The target was a DUF3883 domain-containing protein from an unclassified Mesorhizobium.

Target sequence: MDRDQKVGARGEEIVYRAELERVRLLGHGEPEKHVIWVSRTHPGADHDIRSIDKEGKPLWLEVKSTMGVDGRFEWPQREFEKALRERDQYILWRVYEAHTTHPIAKPFANPAGLLERCMLRVD

Starting nanobody, numbered sequentially along the chain: QVQLQESGGGLVQPGGSLRLSCAASGDIFNILAMGWYRQSPGKQRELVATIINTPPPDHVYSVKGRFTISRENAKNAWYLQMNSLKPEDTGVYYCHAKRLFRPDSWGQGTQVTVSS

Co-folded model of the target and the binder:
């Protein structure tokens, strides 16, 4: 497994564990039954992790990791199309310094909507 | 290392209101949830309200309808608005941050006393 694959897998693990804790905090019993690390078993999927919101509706999580603090990432068309379909139920997680002992993880809900708003506001 | 500092506590008459503030500084990243706990004399510390940290809209929970939690990202701060206060709300209120892969962070506590 090359360095980029290890950083990506580490970032997904970070987010998976964070989601387990979030679902536990929301009061849903058995968080491991609601939070599924899809990309580990189905690498062609259009999201990395499936989870649930406080009402039990599905959440679709995509993880973009980097070893440094550089914010650049790629958003393949299949994943972007999922973001457009799922809107507020699609969460983009950015994980910085993912290979270190002090990674930084930031979530962005409805990133497709955020992009549309920023583009309109800039123009 | 995250430092949490509460303010806004004090003495208030029944039926009154208080707004507690918590300011976070230091390594403020990776905060999964932020909230308020309270401890009444002779009792264990209990959850009052929490925000689970997501981009808008956040997942917000409060144990009592008279209490509302909110946050201000630009200041790295969160607040507890307490209305219609009762003597049973007397206690020490602690600001709390749940951090990924780290021990929880706690403020020192601020006293709220509801008395005639």
């Amino acid at each position: 497994m090359d360095r980029d694959q290890k950083v990506g897998a580490r970032g997904e693990e970070i987010v998976y564990r964070a989601e387990l804790e979030r679902v536990r905090l929301l009061g849903h019993g058995e968080p491991e039954k609601h939070v599924i690390w899809v990309s580990r078993t189905h690498p062609g999927a259009d999201h990395d992790i499936r989870s649930i919101d406080k009402e039990g509706k599905p959440l679709w999580l995509e993880v973009k990791s980097t070893m440094g603090v550089d914010g650049r990432f790629e958003w393949p068309q299949r994943e972007f199309e999922k973001a457009l379909r799922e809107r507020d139920q699609y969460i983009l997680w950015r994980v910085y310094e993912a290979h270190t002992t002090h990674p930084i993880a930031k979530p962005f809900a409805n990133p497709a909507g955020l992009l549309e708003r920023c583009m309109l506001r800039v123009d | 290392q995250v430092q949490l500092q509460e303010s806004g506590g004090g003495l208030v008459q029944p039926g009154g209101s208080l707004r507690l503030s918590c300011a976070a500084s230091g390594d403020i990243f990776n905060i999964l949830a932020m909230g308020w706990y309270r401890q009444s004399p002779g009792k264990q510390r209990e959850l009052v309200a929490t925000i689970i940290n997501t981009p808008p809209p956040d997942h917000v929970y409060s144990v009592k309808g008279r209490f509302t939690i909110s946050r201000e990202n630009a200041k790295n701060a969160w607040y507890l608005q307490m209305n219609s206060l009762k003597p049973e709300d007397t206690g020490v209120y602690y600001c709390h941050a749940k951090r990924l892969f780290r021990p929880d962070s706690w403020g020192q506590g601020t006293q709220v006393t509801v008395s005639s």

All structures and binding outcomes described here were computed, not measured.

## Design 1: I52D

Taken on its own, I52D was predicted to disfavor binding. The replacement put a short, negatively charged side chain in place of a hydrophobic one in the nanobody's CDR2. Neither this design nor the starting nanobody could be placed reliably on the target, so no contact explained the difference. The starting sequence remained the running best.

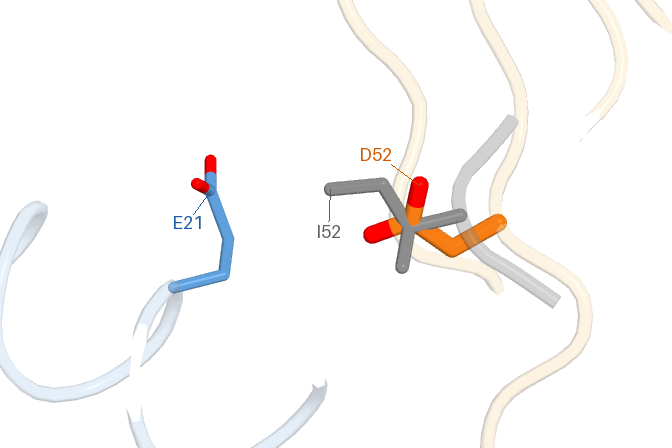
I52D near target E21, with the old binder laid onto the new pose; in the close-ups, the old side chain is gray, the new one orange and target residues blue. In every panel, a dashed line is a polar contact in that particular model; some don't hold up in repeat predictions, and the text doesn't count them.

## Design 2: I52E

Grafting I52E onto the running best loosened its predicted grip on the target, and the replacement was dropped. The pose was again uncertain. Glutamate reaches farther than aspartate yet also did worse than isoleucine, suggesting that the trouble was the negative charge or the lost hydrophobic surface.

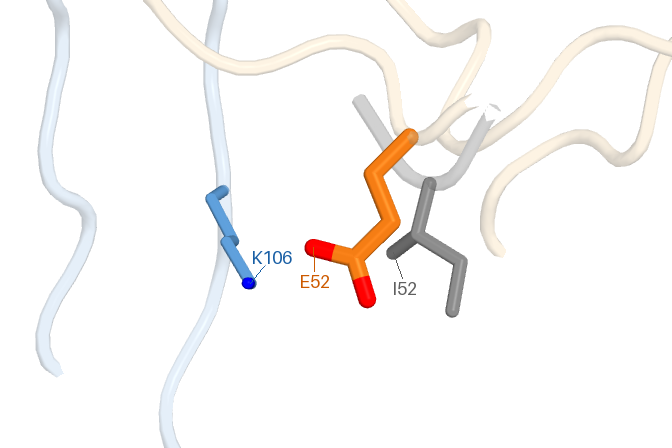
I52E near target K106, with the old binder laid onto the new pose.

## Design 3: P55L

Engineered into the running best, P55L weakened modelled binding and was not kept. P55 begins a run of prolines in CDR2. Leucine frees the backbone and may have made the loop less well defined, but there was no dependable pose to check this against.

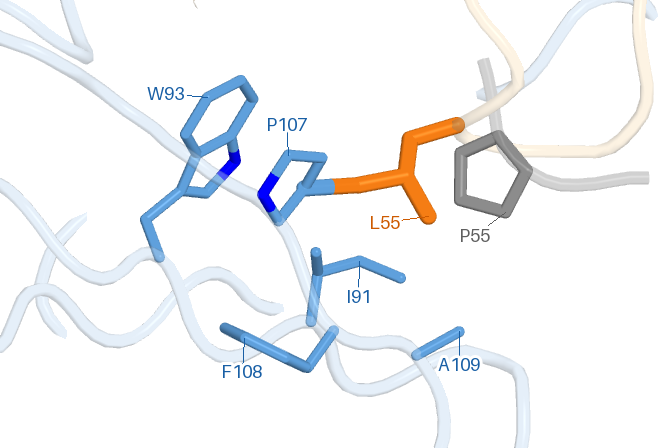
P55L with target I91, W93, P107, F108 and A109, the old binder laid onto the new pose.

## Design 4: P56L

On its own, P56L appeared in the prediction to disfavor binding, so P56 stayed. The binding geometry remained unresolved. Leucine had now done worse at neighboring prolines, hinting that this stretch of CDR2 benefited from their stiffness or compact shape.

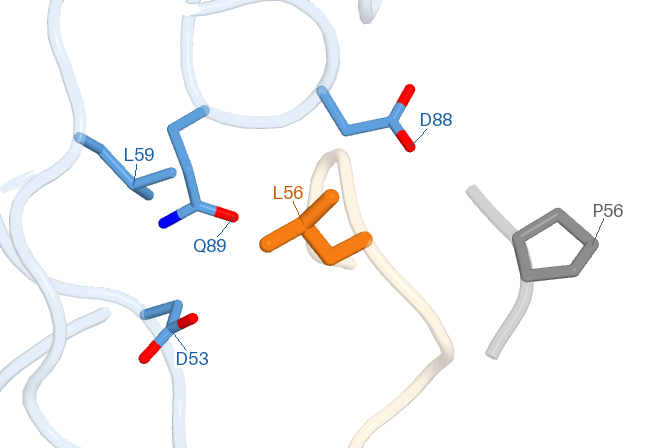
P56L with target D53, L59, D88 and Q89, the old binder laid onto the new pose.

## Design 5: K98E+F101Y

Grafting K98E+F101Y onto the running best loosened its computed hold on the target. In CDR3, one replacement reversed a charge and the other added a hydroxyl to an aromatic ring. Their effects could not be separated, and no trustworthy contacts were available. Neither was carried forward.

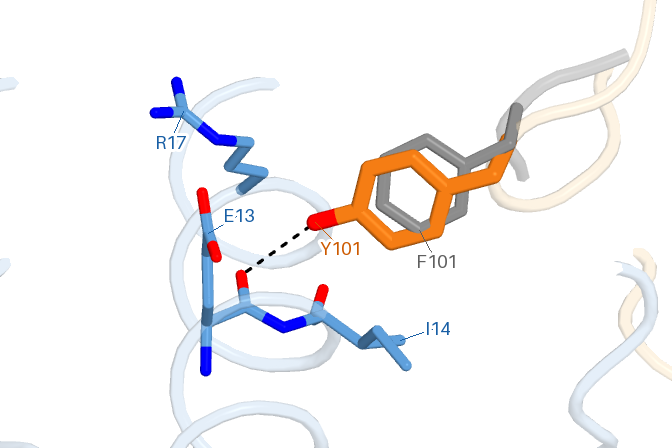
F101Y with target E13, I14 and R17.

## Design 6: T54S

Introduced into the running best, T54S left predicted binding about the same. Serine kept the hydroxyl of this CDR2 threonine and gave up its methyl group. With both poses in doubt, the tie said little about what the position needed, and T54 was retained.

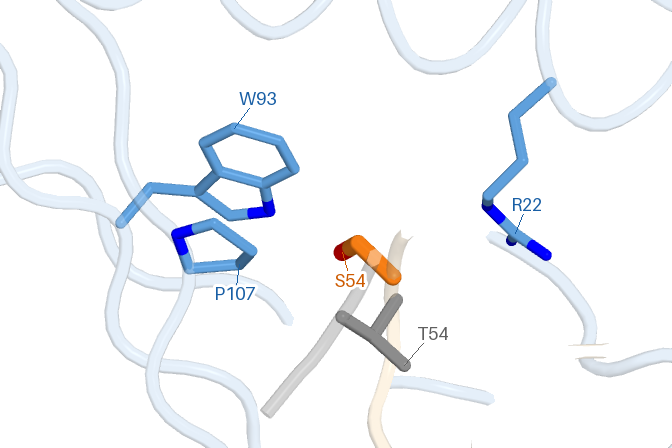
T54S with target R22, W93 and P107.

## Design 7: N30V

By itself, N30V was predicted to disfavor binding and was discarded. Valine removed a CDR1 amide that can donate and accept hydrogen bonds. That ability may have mattered, although the models were too uncertain to identify a partner.

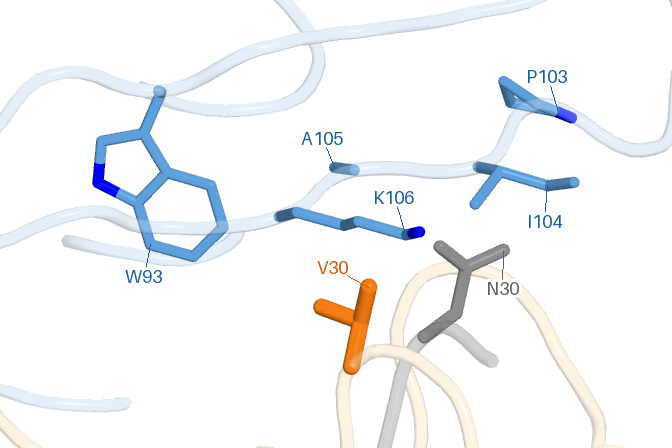
N30V with target W93, P103, I104, A105 and K106.

## Design 8: L100V

Grafting L100V onto the running best improved its predicted grip, making this design the new running best. The nanobody now adopted a well-defined pose, with V100 of CDR3 resting against A18 in a target helix. Valine is shorter than leucine and branches closer to the backbone, so it may have let the loop sit closer to that helix while remaining hydrophobic.

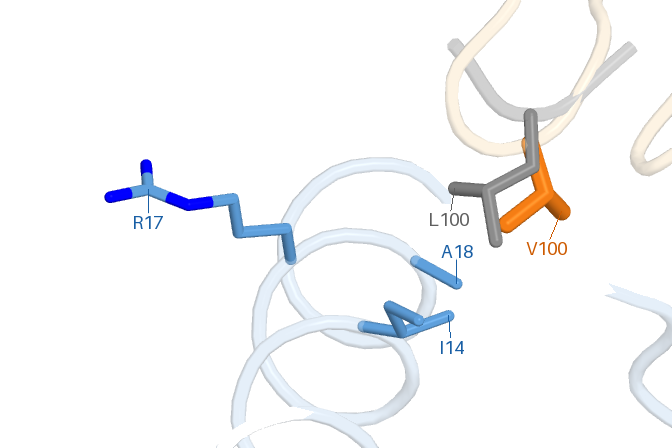
L100V with target I14, R17 and A18.

## Design 9: T54S+P55F

Engineered into the running best, T54S+P55F sharply weakened predicted binding and was rejected. Beforehand, the binder's T54 had leaned on target W93, and its P55 had nestled against I91, P107 and A109, a hydrophobic patch on the target's strands. Afterward, no reliable pose remained.

A bulky phenylalanine could have crowded that patch or reshaped the loop, in keeping with the earlier result for P55L. However, T54S had been neutral only in a nanobody lacking a settled pose, so it could have contributed too.

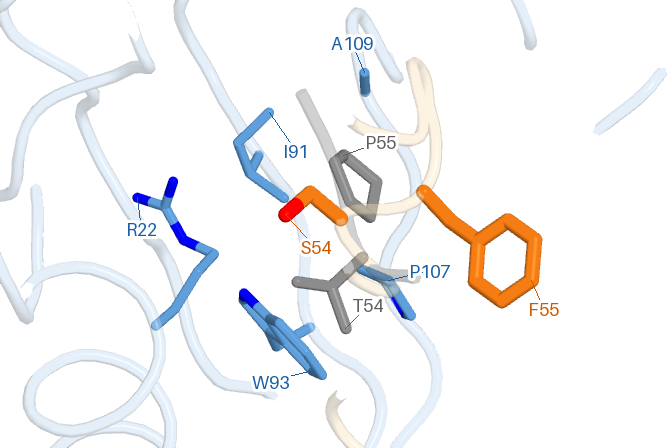
T54S+P55F with target R22, I91, W93, P107 and A109.

## Design 10: T54I

Taken alone, T54I appeared in the model to favor binding, and it joined V100 in the running best. Threonine had touched target W93, whereas isoleucine reached both W93 and R22. The larger nonpolar side chain probably filled more of the space between the tryptophan ring and the arginine, whose hydrocarbon stem can serve as a packing surface.

Other binder residues adjusted as well. L32 traded target R22 for A18, P56 picked up R22, and R102 formed a hydrogen bond to the backbone of target P103.

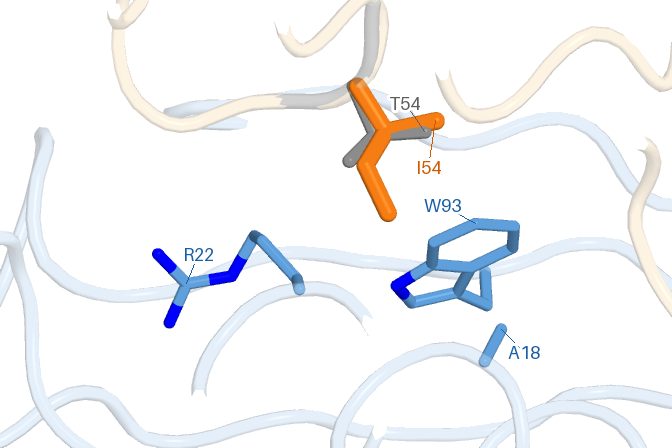
T54I with target A18, R22 and W93.

## Design 11: F101I

Grafting F101I onto the running best left its predicted grip essentially unchanged, and F101 stayed. The phenylalanine had lain against target R10, I14 and R17. Isoleucine kept I14 and exchanged the arginines for P103, while the binder's R102 lost its hydrogen bonds to the backbone of target H102 and P103. Gains and losses seemed to balance, suggesting that either hydrophobic shape could serve beside I14.

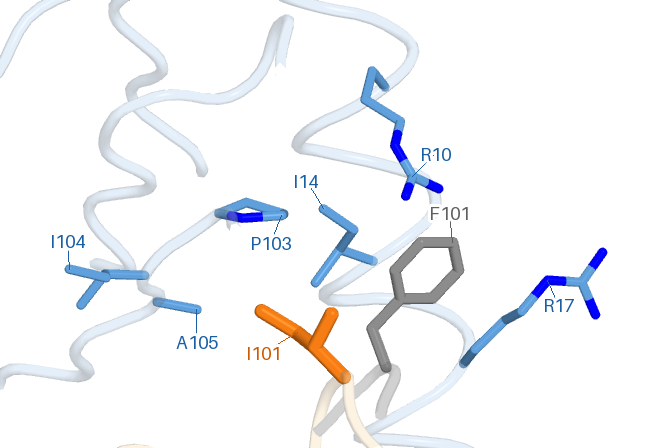
F101I with target R10, I14, R17, P103, I104 and A105.

## Design 12: V100L

Built into the running best, the reversion V100L loosened modelled binding, so valine was kept. Both side chains touched target A18, and the differences lay nearby: the binder's F101 lost target R10, and its R102 lost the hydrogen bond to the P103 backbone. The longer leucine may have nudged the rest of CDR3 out of place. Valine had now been preferred in two sequence backgrounds.

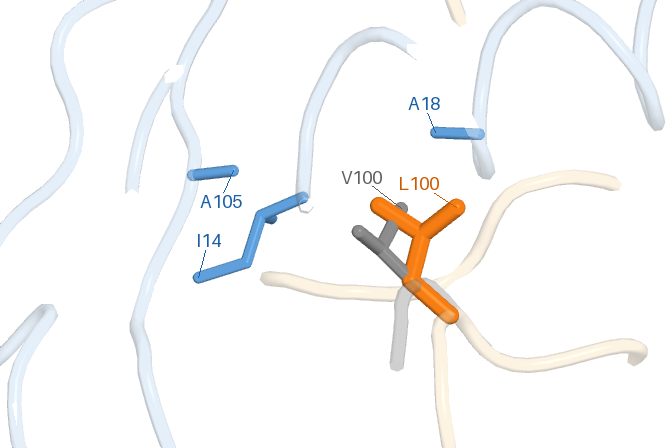
V100L with target I14, A18 and A105.

## Design 13: K98R+F101I

Taken together, K98R+F101I were predicted to favor binding, and both entered the running best. K98 had rested against target E21. R98 kept that contact and added a salt bridge to it, though it also came close to the like-charged target R24. I101 again left R10 and R17, this time settling against target I14, P103 and I104, and the binder's V100 gained W93.

The design improved despite losing hydrogen bonds to the target backbone, from N30 to P103 and A105 and from R102 to H102. Since F101I alone had been neutral in the same background, the gain probably depended on arginine, either by itself or in concert with I101.

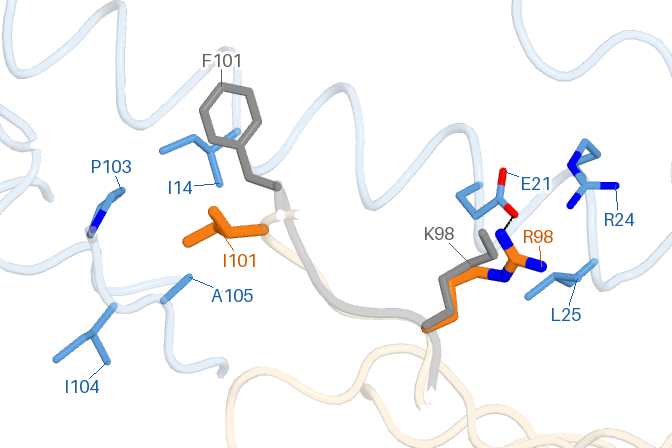
K98R+F101I with target I14, E21, R24, L25, P103, I104 and A105.

## Design 14: I52V+V100D

Grafting I52V+V100D onto the running best greatly loosened its predicted grip, and neither replacement was kept. The binder's I52 had covered R22, L25 and L26 on the target helix, and V100 had sat against W93. The new design could no longer be positioned with any certainty. Burying aspartate against a nonpolar surface is costly, which made V100D a plausible cause, but shortening I52 could also have weakened its packing.

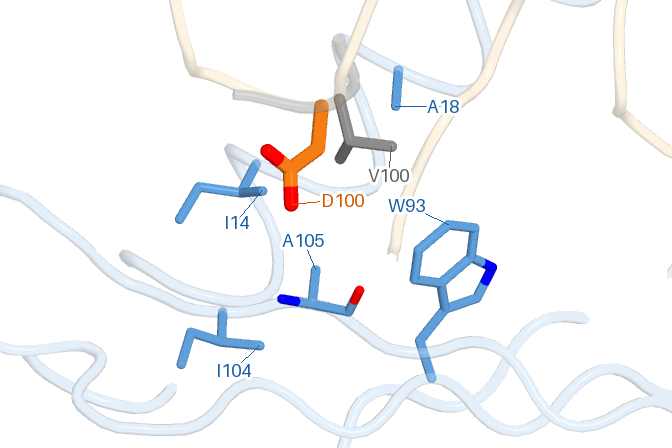
V100D with target I14, A18, W93, I104 and A105, the variant laid onto the earlier design's pose.

## Design 15: F29S

Engineered into the running best, F29S tightened predicted binding and was carried forward. In CDR1, F29 had touched target K106, whereas serine made no lasting contact with the target. Over in CDR2, D58 gained a salt bridge with target K54. Removing the large ring may have let the nanobody settle slightly differently, but the local contacts did not explain the gain.

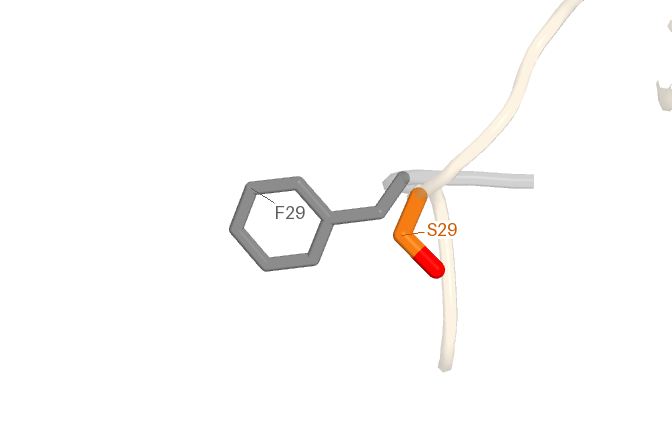
F29S, with the old binder laid onto the new pose and no target residue close enough to be drawn.

## Design 16: I54G+R98K

As a pair, I54G+R98K appeared in the prediction to disfavor binding, and the running best stood. I54 had fitted against target R22, W93 and P107, while glycine only grazed R22 and P107. Lysine touched target E21, as arginine had.

Elsewhere, the binder's L32 lost E21, P56 lost R22, and V100 shifted from W93 to A18. New hydrogen bonds from N30 to the target's P103 backbone and from the H59 backbone to target K54 did not make up the difference. Emptying the space beside W93 was a likely cause, although R98K may have shared the responsibility.

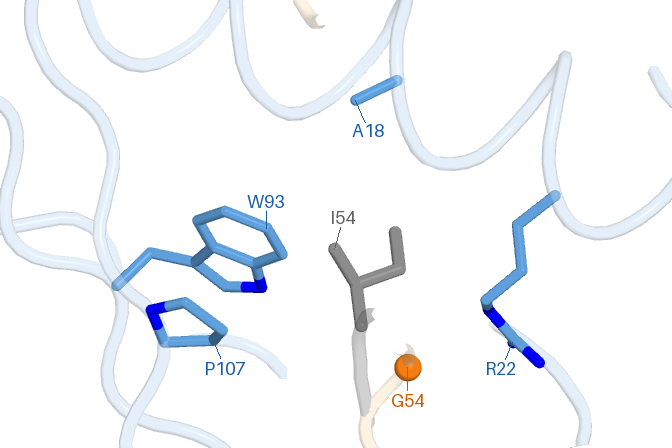
I54G with target A18, R22, W93 and P107.

## What the predictions favored

The best design overall was design 15, carrying F29S+T54I+K98R+L100V+F101I. Its predicted binding was far better than that of the starting nanobody, and its interface was modelled with confidence.

Final sequence: QVQLQESGGGLVQPGGSLRLSCAASGDISNILAMGWYRQSPGKQRELVATIINIPPPDHVYSVKGRFTISRENAKNAWYLQMNSLKPEDTGVYYCHARRVIRPDSWGQGTQVTVSS

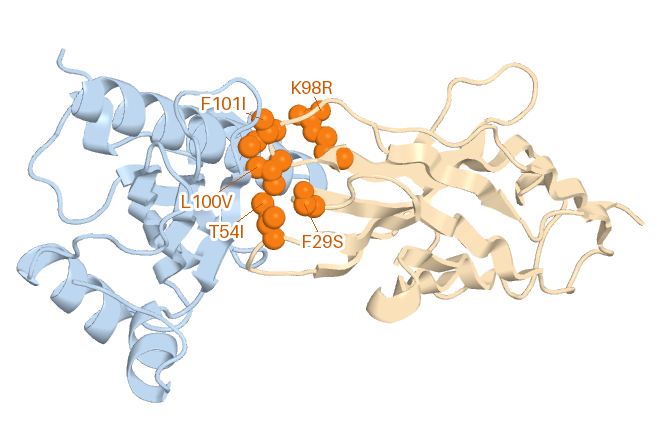
The whole final complex, with the target pale blue, the binder pale orange and the side chains that differ from the start as orange spheres.

The predictions favored a largely hydrophobic interface spanning the target's helix and neighboring strands. In CDR2, that meant isoleucine at 52 against target R22, L25 and L26, and isoleucine at 54 against R22, W93 and P107. Proline was preferred at 55, against target I91, P107 and A109, and at 56, against R22 and L59. In CDR3, the models favored compact valine at 100 beside target W93 and a hydrophobic residue at 101 beside I14, where isoleucine also reached P103 and I104. L32 of CDR1, never varied, covered target A18 and E21.

Polar residues complemented this core. The binder's N30 hydrogen-bonded to the backbone of target A105, and its D58, also untested, formed a salt bridge with target K54. Arginine was favored at 98 next to target E21, although the final model showed only packing there, without the earlier salt bridge. At 29, a small serine did better than phenylalanine.

The predictions argued against acidic residues at 52, leucine at 55, 56 or 100, and valine at 30. Glutamate at 98, aspartate at 100, phenylalanine at 55 and glycine at 54 also looked worth avoiding, with less certainty because each was tried only alongside another replacement.